# Fitting a minibinder to a Fusarium actin-like ATPase domain

The surface covered by this binder is a patch of beta strands bordered by loops, part of an actin-like ATPase domain-containing protein from Fusarium. Small and hydrophobic residues form its floor, with polar and charged groups around them. All complexes described here are computer models, and the binding outcomes are predictions drawn from them, not measurements.

Target sequence: MAEDLVVGIDVGMTGTGVAYRRKGRAEVSYLRWGIDMKDPKTPTRLYYNVHHQPPKLVGWGMEVPDDSTEHLKLKEGFKLDFGAVDADQVEVKRMYRDFLTCLFRELSTQRFTPALLGGKQFEETRVLFLFSVPALWDPAVVHDFTQLIRESGFEKEGLRSVRVTMTEPQAVAAYEICVPNLDYKFKVSELKP

Starting minibinder, 63 residues: MEEVFRRFNEAFAEAGAKIDEKRSFLKIIYLIKLVVAVEDGADEEEIDRIIREGIAELRKALS

A model of the two together, with the target as the first chain:
């Protein structure tokens, strides 16, 4: 592989997972989170002080308490709102950008250190970042997400590249909800891609 | 025919990803394996094997 490191990122509705593979290693590993380093995902959460205009980011991920106060607002589940016609896309994009920026800072300064990278500094490491996206995001939504990733520091010409993958749509989840007679368990022996 | 099965397999994978975040994380793990294999010059047989392994793992989580 041409890269020193391949990093896969799943920004989920409630949690965000990071997997990686180092050049010369056989296995894909994943980052663990939390005070005891046992959680496979960090919360997809932000904490804003709304006493500011615009609201000021004061915490992310594991730093975010489970509830809001009068001035400090917990934001979560904003993946559902991304690209939604009934959500304020300016605000949703800002939250996503804030989360992605915090994530990149954590990865680049605290997690992918020389200890993990066999002595190499992250700033010298060739990285391919792979992001997964919800199946039903249309191309315009995927484009917007990709731009937010690029704005958050993941991409650097000649050193770090980003690839955003698409899978087919949320129409299938809606189909399972609306057509409960689908026997998908019985079809595991069918044609492969 | 192939289109129907392709849609069904994608449906299966997306249902797993939406219902179970662990299954969604497994998808990203196998995406890494595929990208690395392609860059390392893996032949079609090795690529097919990785895809089949990934699909089998995702299907095990379907219930």
């Amino acid at each position: 592989m041409a890269e020193d490191l391949v990093v896969g990122i799943d920004v989920g509705m409630t949690g965000t997972g990071v997997a990686y593979r180092r050049k010369g290693r056989a296995e894909v590993s994943y980052l663990r989170w939390g005070i005891d380093m046992k959680d496979p995902k960090t919360p997809t959460r932000l904490y804003y002080n709304v006493h500011h205009q615009p609201p000021k980011l004061v915490g992310w991920g594991m730093e975010v308490p489970d509830d809001s106060t009068e001035h400090l607002k917990l934001k979560e589940g904003f993946k559902l709102d991304f690209g939604a016609v009934d959500a304020d896309q300016v605000e949703v994009k800002r939250m996503y950008r804030d989360f992605l920026t915090c994530l990149f800072r954590e990865l680049s300064t605290q997690r992918f250190t020389p200890a993990l990278l066999g002595g190499k500094q992250f700033e010298e490491t060739r990285v391919l970042f792979l992001f997964s996206v919800p199946a039903l995001w249309d191309p315009a939504v995927v484009h917007d997400f990709t731009q937010l990733i690029r704005e958050s520091g993941f991409e650097k010409e000649g050193l770090r590249s980003v690839r955003v993958t698409m899978t087919e749509p949320q129409a299938v989840a809606a189909y399972e909800i609306c057509v409960p007679n689908l026997d998908y368990k019985f079809k595991v022996s069918e044609l492969k891609p | 025919m192939e289109e129907v099965f392709r849609r069904f397999n994608e449906a299966f994978a997306e249902a797993g990803a939406k219902i179970d975040e662990k299954r969604s994380f497994l998808k990203i793990i196998y995406l890494i394996k595929l990208v690395v294999a392609v860059e390392d010059g893996a032949d079609e047989e090795e690529i097919d094997r990785i895809i089949r392994e990934g699909i089998a793992e995702l299907r095990k989580a379907l219930s």

The binder's second helix makes most of the starting interface. Its Ile28 and Ile32 lie on the strands around target Gly8, and its Ser24 hydrogen-bonds to target Asp10. Each variant is built on the current lead, the best design so far, and compared with it.

## Along the second helix

What happens when binder Lys27 changes to Asn and Leu31 to Ser?

Result: Predicted affinity is essentially unchanged, and the starting design remains the current lead. Leu31 rests against target Leu130 and Thr165, which the smaller serine only grazes. As the binder shifts, position 27 trades a faint contact with target Thr167 for faint ones with Thr165 and Met166. Neither original side chain appears essential.

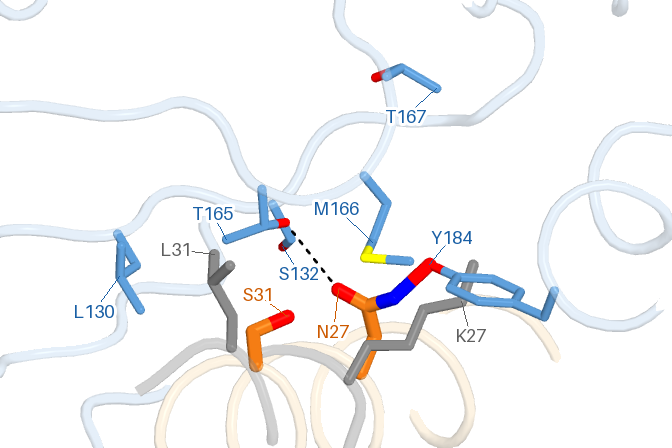
Binder Lys27 to Asn and Leu31 to Ser, with old side chains in gray, new ones in orange and target residues, including Leu130, Thr165, Met166 and Thr167, in blue. Only one of the repeated predictions is pictured each time, with dashes for its possible hydrogen bonds; only those that persist from model to model count as bonds in the text.

How does the binder fare with Phe25 to Ile and Lys33 to Gln?

Result: Predicted affinity increases, and this variant becomes the current lead. Ile25 keeps the ring's contacts with target Gly17, Tyr30 and Lys41, gives up Val18 and Ala19, and adds Pro40. Gln33 stays against target Val28 and gains a hydrogen bond to target Arg21, a more natural partner for a neutral amide than for a positive lysine. The binder resettles, bringing its Ser24 into a hydrogen bond with target Lys41 and its Ile28 off target Leu130 and onto Val18 and Ala19. Either replacement could be responsible.

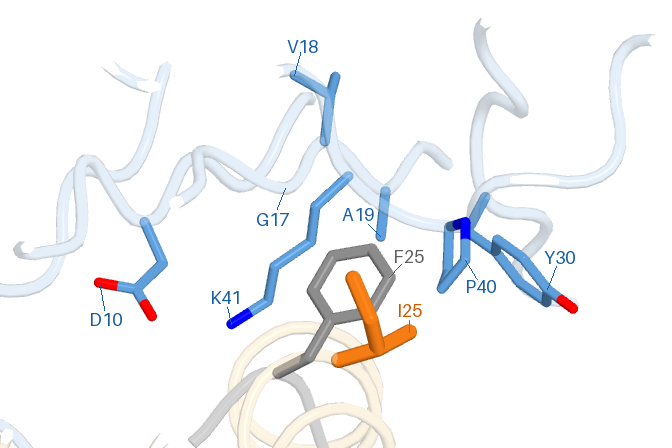
Binder Phe25 to Ile beside target Gly17, Tyr30, Pro40 and Lys41.

What follows from changing binder Ser24 to Glu and Glu39 to Arg?

Result: Predicted affinity decreases sharply, and both replacements are dropped. The variant cannot be placed reliably, so its contacts are unknown. In the current lead, Ser24 hydrogen-bonds to target Asp10 and Lys41, and a longer, negative glutamate could crowd this spot and repel the aspartate. Arg39 would remove a like-charge pairing with target Glu3, but any benefit is hidden.

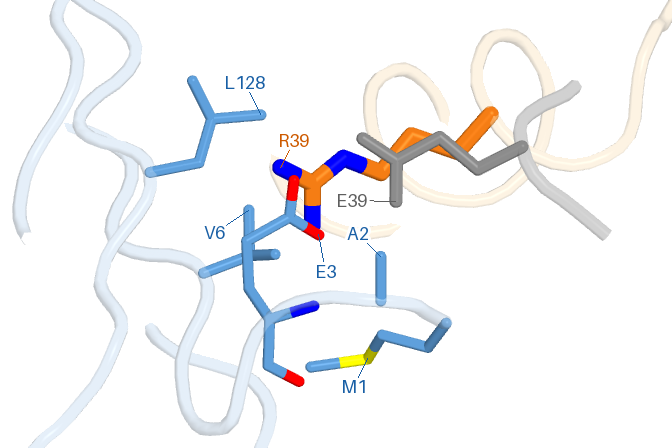
Binder Glu39 to Arg, laid onto the earlier design's pose, near target Met1, Glu3 and Leu128.

What is the effect of Arg7 to Phe with Ile32 to Arg in the binder?

Result: There is a large decrease in predicted affinity, so the current lead stands. No dependable binding arrangement emerges. Arg7, on the first helix, has no lasting target contact, whereas Ile32 nestles among target Val6, Gly8, Ala19, Tyr20, Arg21 and Val28. Forcing a long, charged side chain into that mostly hydrophobic site is the likelier cause.

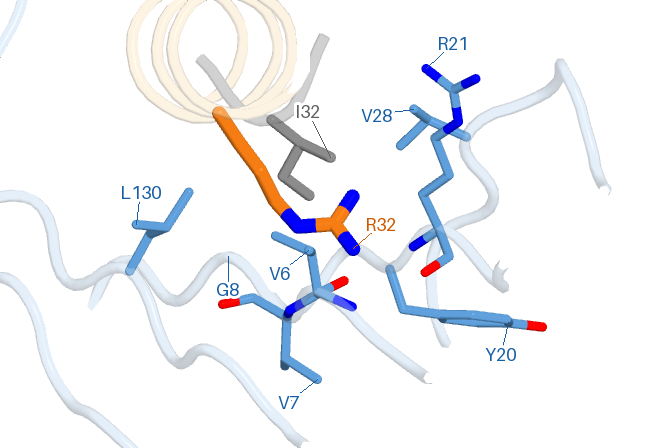
Binder Ile32 to Arg, laid onto the earlier design's pose, among target Val6, Gly8, Arg21 and Val28.

Where do Leu31 to Lys and Gln33 to Leu take the binder?

Result: Predicted affinity decreases steeply, and the variant is set aside. Lys31 exchanges leucine's contacts with target Leu130 and Thr165 for hydrogen bonds to Ser132, Thr165 and the Met166 backbone. Leu33 still meets target Val28 but cannot hydrogen-bond to Arg21. The binder also moves, separating its Ile25 from target Lys41 and its Ile28 from target Ile9 and Val18. The new bonds may not repay these losses and the cost of stripping water from lysine.

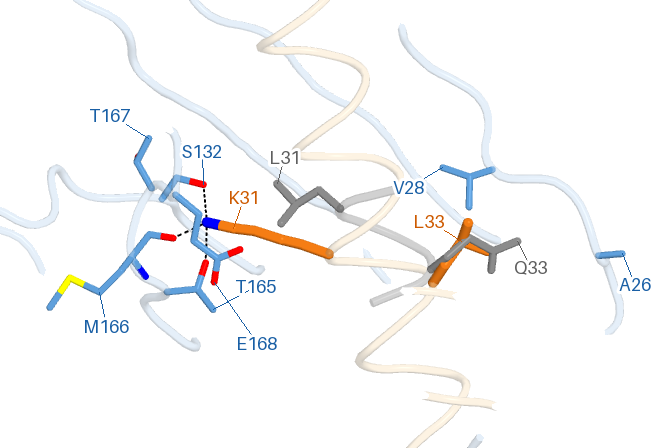
Binder Leu31 to Lys and Gln33 to Leu near target Val28, Ser132, Thr165 and Met166, with the old binder laid onto the new pose.

How does the binder respond to Arg7 to Glu and Val36 to Ile?

Result: This pair decreases predicted affinity and is not kept. Position 7 has no steady target partner in either form, and Ile36 meets the same target residues as valine: Met1, Val6 and Arg21. In the shifted complex, binder Ile28 reaches target Gly17, but binder Ile32 and Gln33 both lose their hold on target Arg21. The extra bulk at position 36 may disturb the fit around that arginine.

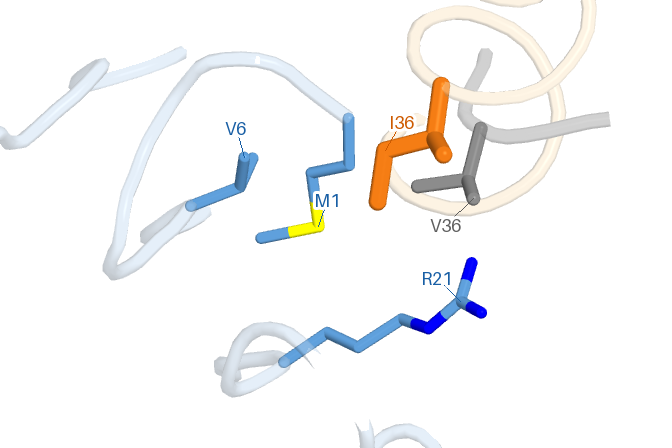
Binder Val36 to Ile against target Met1, Val6 and Arg21.

What comes of changing binder Ile28 to Phe and Ile29 to Val?

Result: Predicted affinity decreases greatly, leaving the current lead in place. The modeled complex is too uncertain to show new contacts. Ile28 lies against target Gly8, Ile9, Val18 and Ala19, where an aromatic ring may be too bulky to let the helix sit down. Shortening Ile29 could also weaken its contact with target Val28.

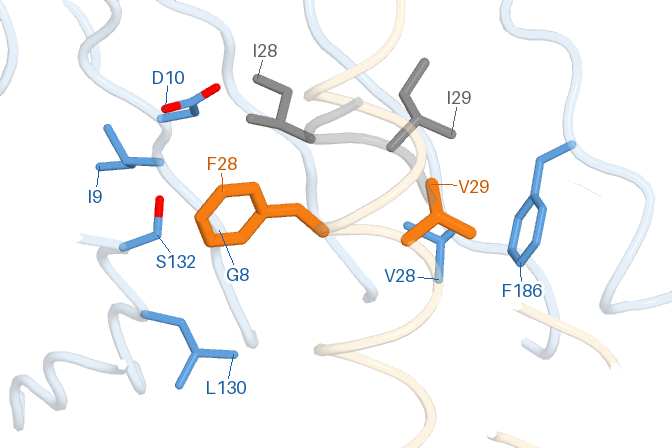
Binder Ile28 to Phe and Ile29 to Val near target Gly8, Ile9, Asp10 and Val28.

## The connecting loop and the helix beyond it

What do Ala17 to Gly and Ile19 to Asp do in the binder's loop?

Result: Predicted affinity increases, and both replacements join the current lead. Neither position holds a steady target contact before or after. As the binder adjusts, its Met1 meets target Arg163, its Glu21 meets target Pro40, its Ile28 trades target Ile9 for Gly17, and its Leu31 eases away from target Leu130. The contacts offer no clear explanation, although glycine and aspartate often suit turns.

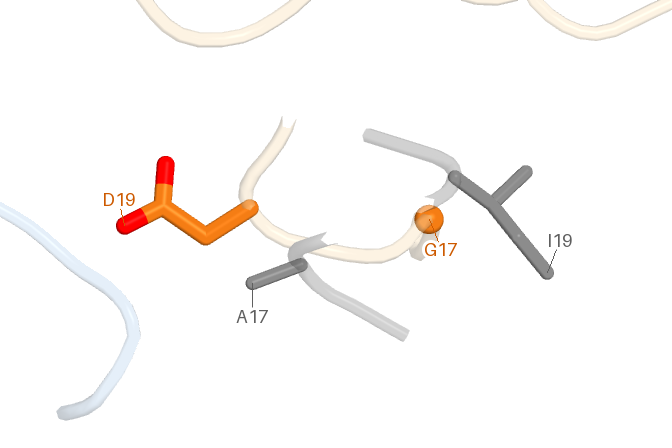
Binder Ala17 to Gly and Ile19 to Asp, with the old binder laid onto the new pose and no target residue close enough to draw.

What if binder Glu21 changes to Asp and Leu31 to Gln?

Result: An increase in predicted affinity makes this variant the current lead. The shorter Asp21 stays against target Pro40 and Lys41 and forms a salt bridge with the lysine. Leu31 by now only skims the target, whereas Gln31 hydrogen-bonds to target Ser132 without bringing in a charge. Binder Ile28 loses target Val18. Both new polar interactions plausibly help, though their shares cannot be separated.

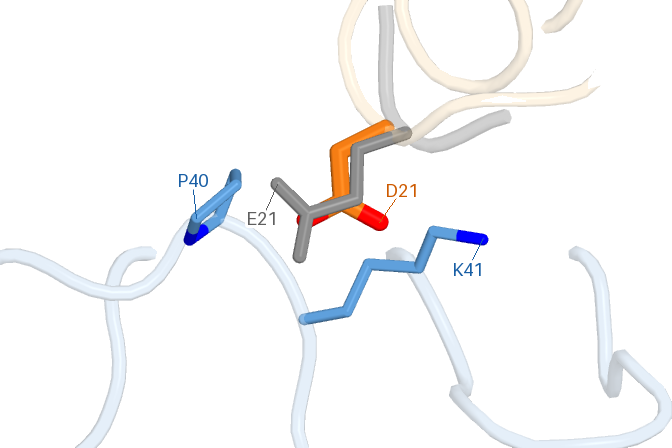
Binder Glu21 to Asp beside target Pro40 and Lys41.

How do Gly16 to Arg and Asp21 to Glu affect the binder?

Result: Predicted affinity decreases, so Gly16 and Asp21 stay. Loop position 16 engages the target in neither form. Glu21 loses the salt bridge and the contact with target Pro40, merely brushing Lys41, while binder Ile25 moves against that lysine. This supports a preference for the shorter acid, although arginine may also alter the loop.

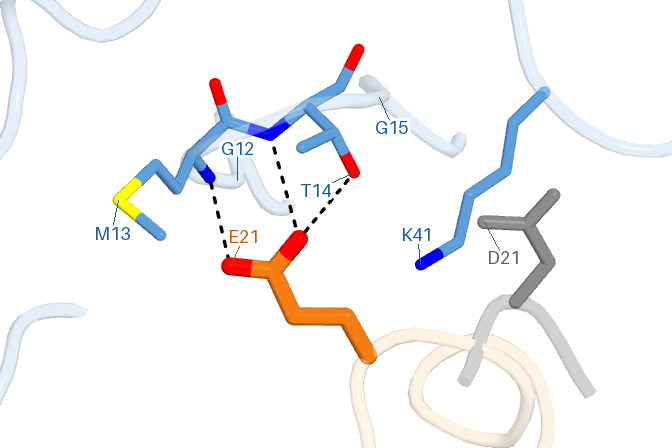
Binder Asp21 to Glu near target Thr14 and Lys41, with the old binder laid onto the new pose.

What happens with binder Phe12 to Tyr and Ile25 to Asp?

Result: The variant shows a decrease in predicted affinity and is discarded. On the first helix, Tyr12 loses phenylalanine's faint contact with target Glu168. Asp25 lies against target Tyr30, as isoleucine does, and adds a hydrogen bond to it. The repositioned binder links its Asp19 to the backbone of target Ala135, and its Asp20 to target Lys79 and the Met13 backbone. However, binder Asp21 leaves target Pro40 and Lys41, a loss that may outweigh those additions.

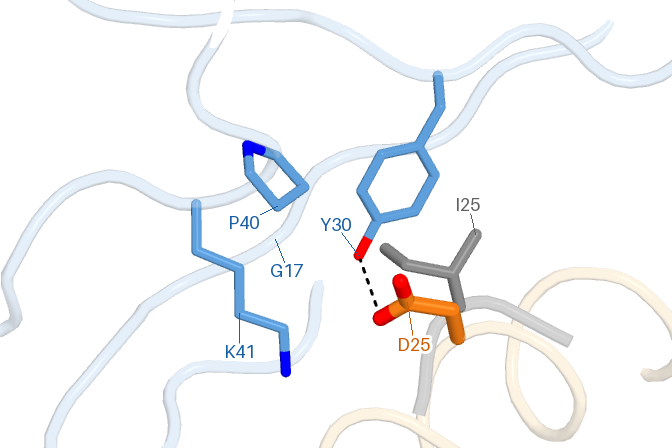
Binder Ile25 to Asp among target Gly17, Tyr30, Pro40 and Lys41.

## The strand floor and the first helix

What does pairing Ala13 to Ser with Ile28 to Leu do to the binder?

Result: Predicted affinity holds about level, and the current lead is retained. Position 13 lightly contacts target Glu168 either way. Leu28 keeps target Gly8 and Ala19 while exchanging Asp10 and Gly17 for Ile9 and Val18. Binder Glu39 gains a salt bridge to target Arg163, but binder Ser24 loses its bond to target Asp10, and binder Ile32 leaves target Arg21. These changes may cancel.

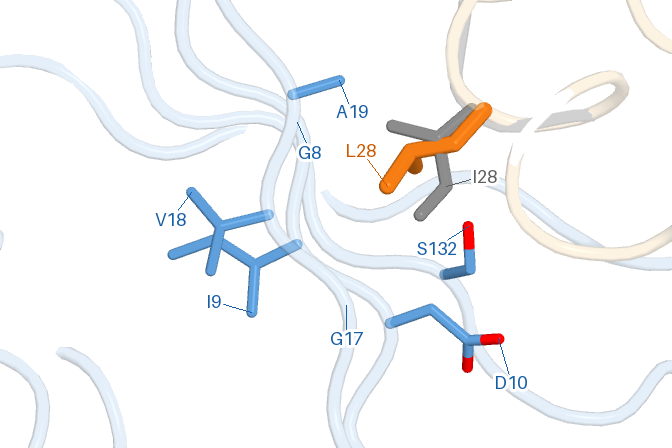
Binder Ile28 to Leu over target Gly8, Ile9, Val18 and Ala19.

And what does binder Ile28 to Leu do alone?

Result: Again there is no appreciable change in predicted affinity, so Ile28 stays. Leucine keeps target Gly8, Asp10 and Gly17 and swaps Ala19 for Ile9. The bond between binder Ser24 and target Asp10 is lost once more. The floor appears to accept either of these equally sized aliphatic side chains.

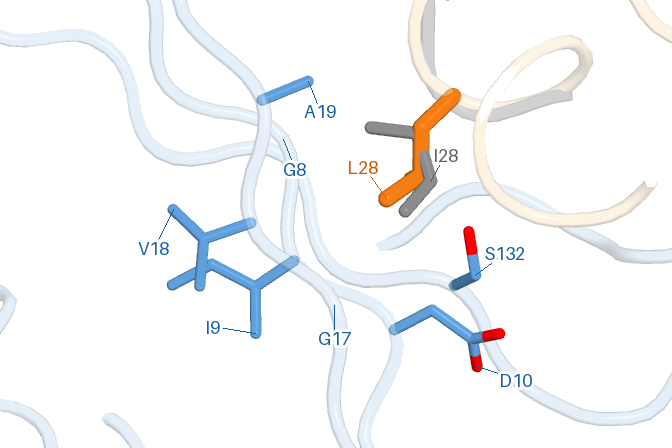
Binder Ile28 to Leu over target Gly8, Ile9, Asp10 and Gly17.

How does the binder perform with Phe5 to Val and Glu39 to Arg?

Result: Predicted affinity decreases, and neither replacement is carried forward. Phe5, on the first helix, leans on target Thr165, which valine scarcely reaches. Arg39 turns the like-charge pairing with target Glu3 into a salt bridge and contacts target Leu128, but it also approaches the positive target Arg163. That repulsion, or valine's small size and poor fit to helices, could explain the decrease.

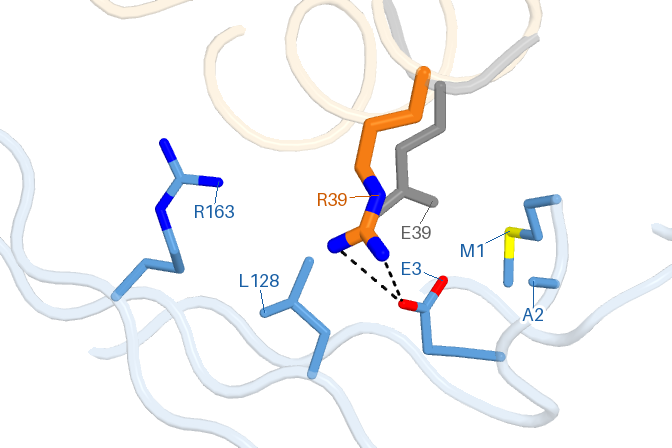
Binder Glu39 to Arg near target Glu3, Leu128 and Arg163.

What is the effect of binder Phe5 to Leu by itself?

Result: Predicted affinity increases, and the variant becomes the current lead. Leu5 makes only glancing contact with target Leu130 and Thr165, whereas phenylalanine sits firmly against the threonine. The gain belongs to this replacement, yet the contacts do not explain it. Leucine favors helices and may help the binder's own fold.

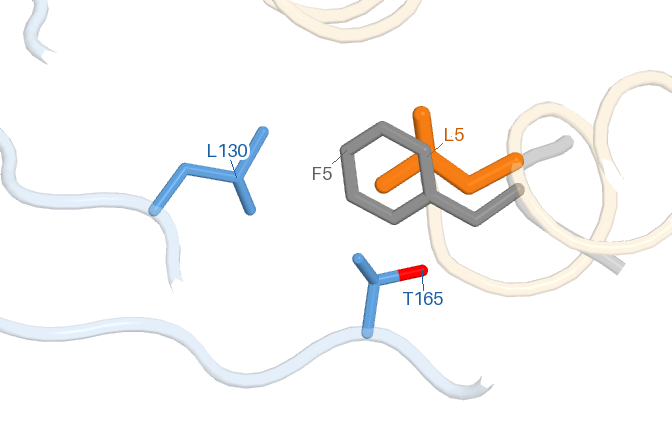
Binder Phe5 to Leu beside target Leu130 and Thr165.

## The interface as a whole

This last variant is the best overall, with a confidently modeled interface and a large increase in predicted affinity over the start. It carries Phe5 to Leu, Ala17 to Gly, Ile19 to Asp, Glu21 to Asp, Phe25 to Ile, Leu31 to Gln and Lys33 to Gln.

Final sequence: MEEVLRRFNEAFAEAGGKDDDKRSILKIIYQIQLVVAVEDGADEEEIDRIIREGIAELRKALS

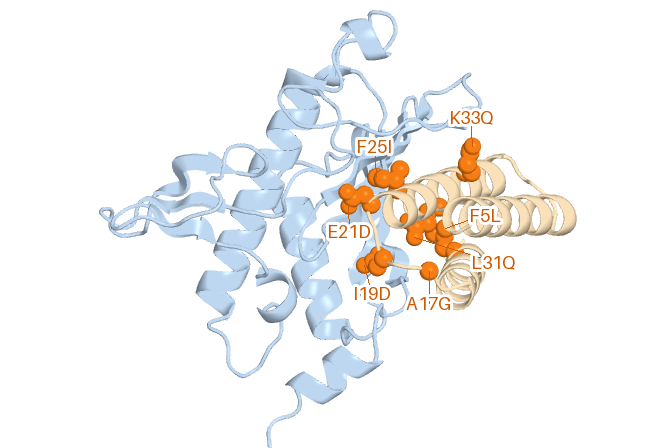
The whole final complex, with the target pale blue, the binder pale orange and side chains that differ from the start as orange spheres.

The predictions favor a helix that lays moderately sized aliphatic side chains along the target's strands: Ile or Leu at binder position 28, Ile at 29 and 32, and Val at 35 and 36. Binder Ile25 extends this face to target Tyr30.

Around that core, they favor short or neutral polar groups. Binder Asp21 pairs with target Lys41, binder Ser24 bridges target Asp10 and Lys41, and binder Gln31 and Gln33 reach target Ser132 and Arg21, respectively. Leu5 and a loop containing Gly17 and Asp19 also suit the binder, although only the leucine's benefit is seen in isolation.

The predictions disfavor variants with a charge at binder positions 24, 25, 31 or 32, extra bulk at 28 or 36, or arginine at 39, though each warning comes from paired replacements. An added hydrogen bond or salt bridge does not assure higher predicted affinity, especially when existing contacts with target Arg21 or Lys41 are given up along the way.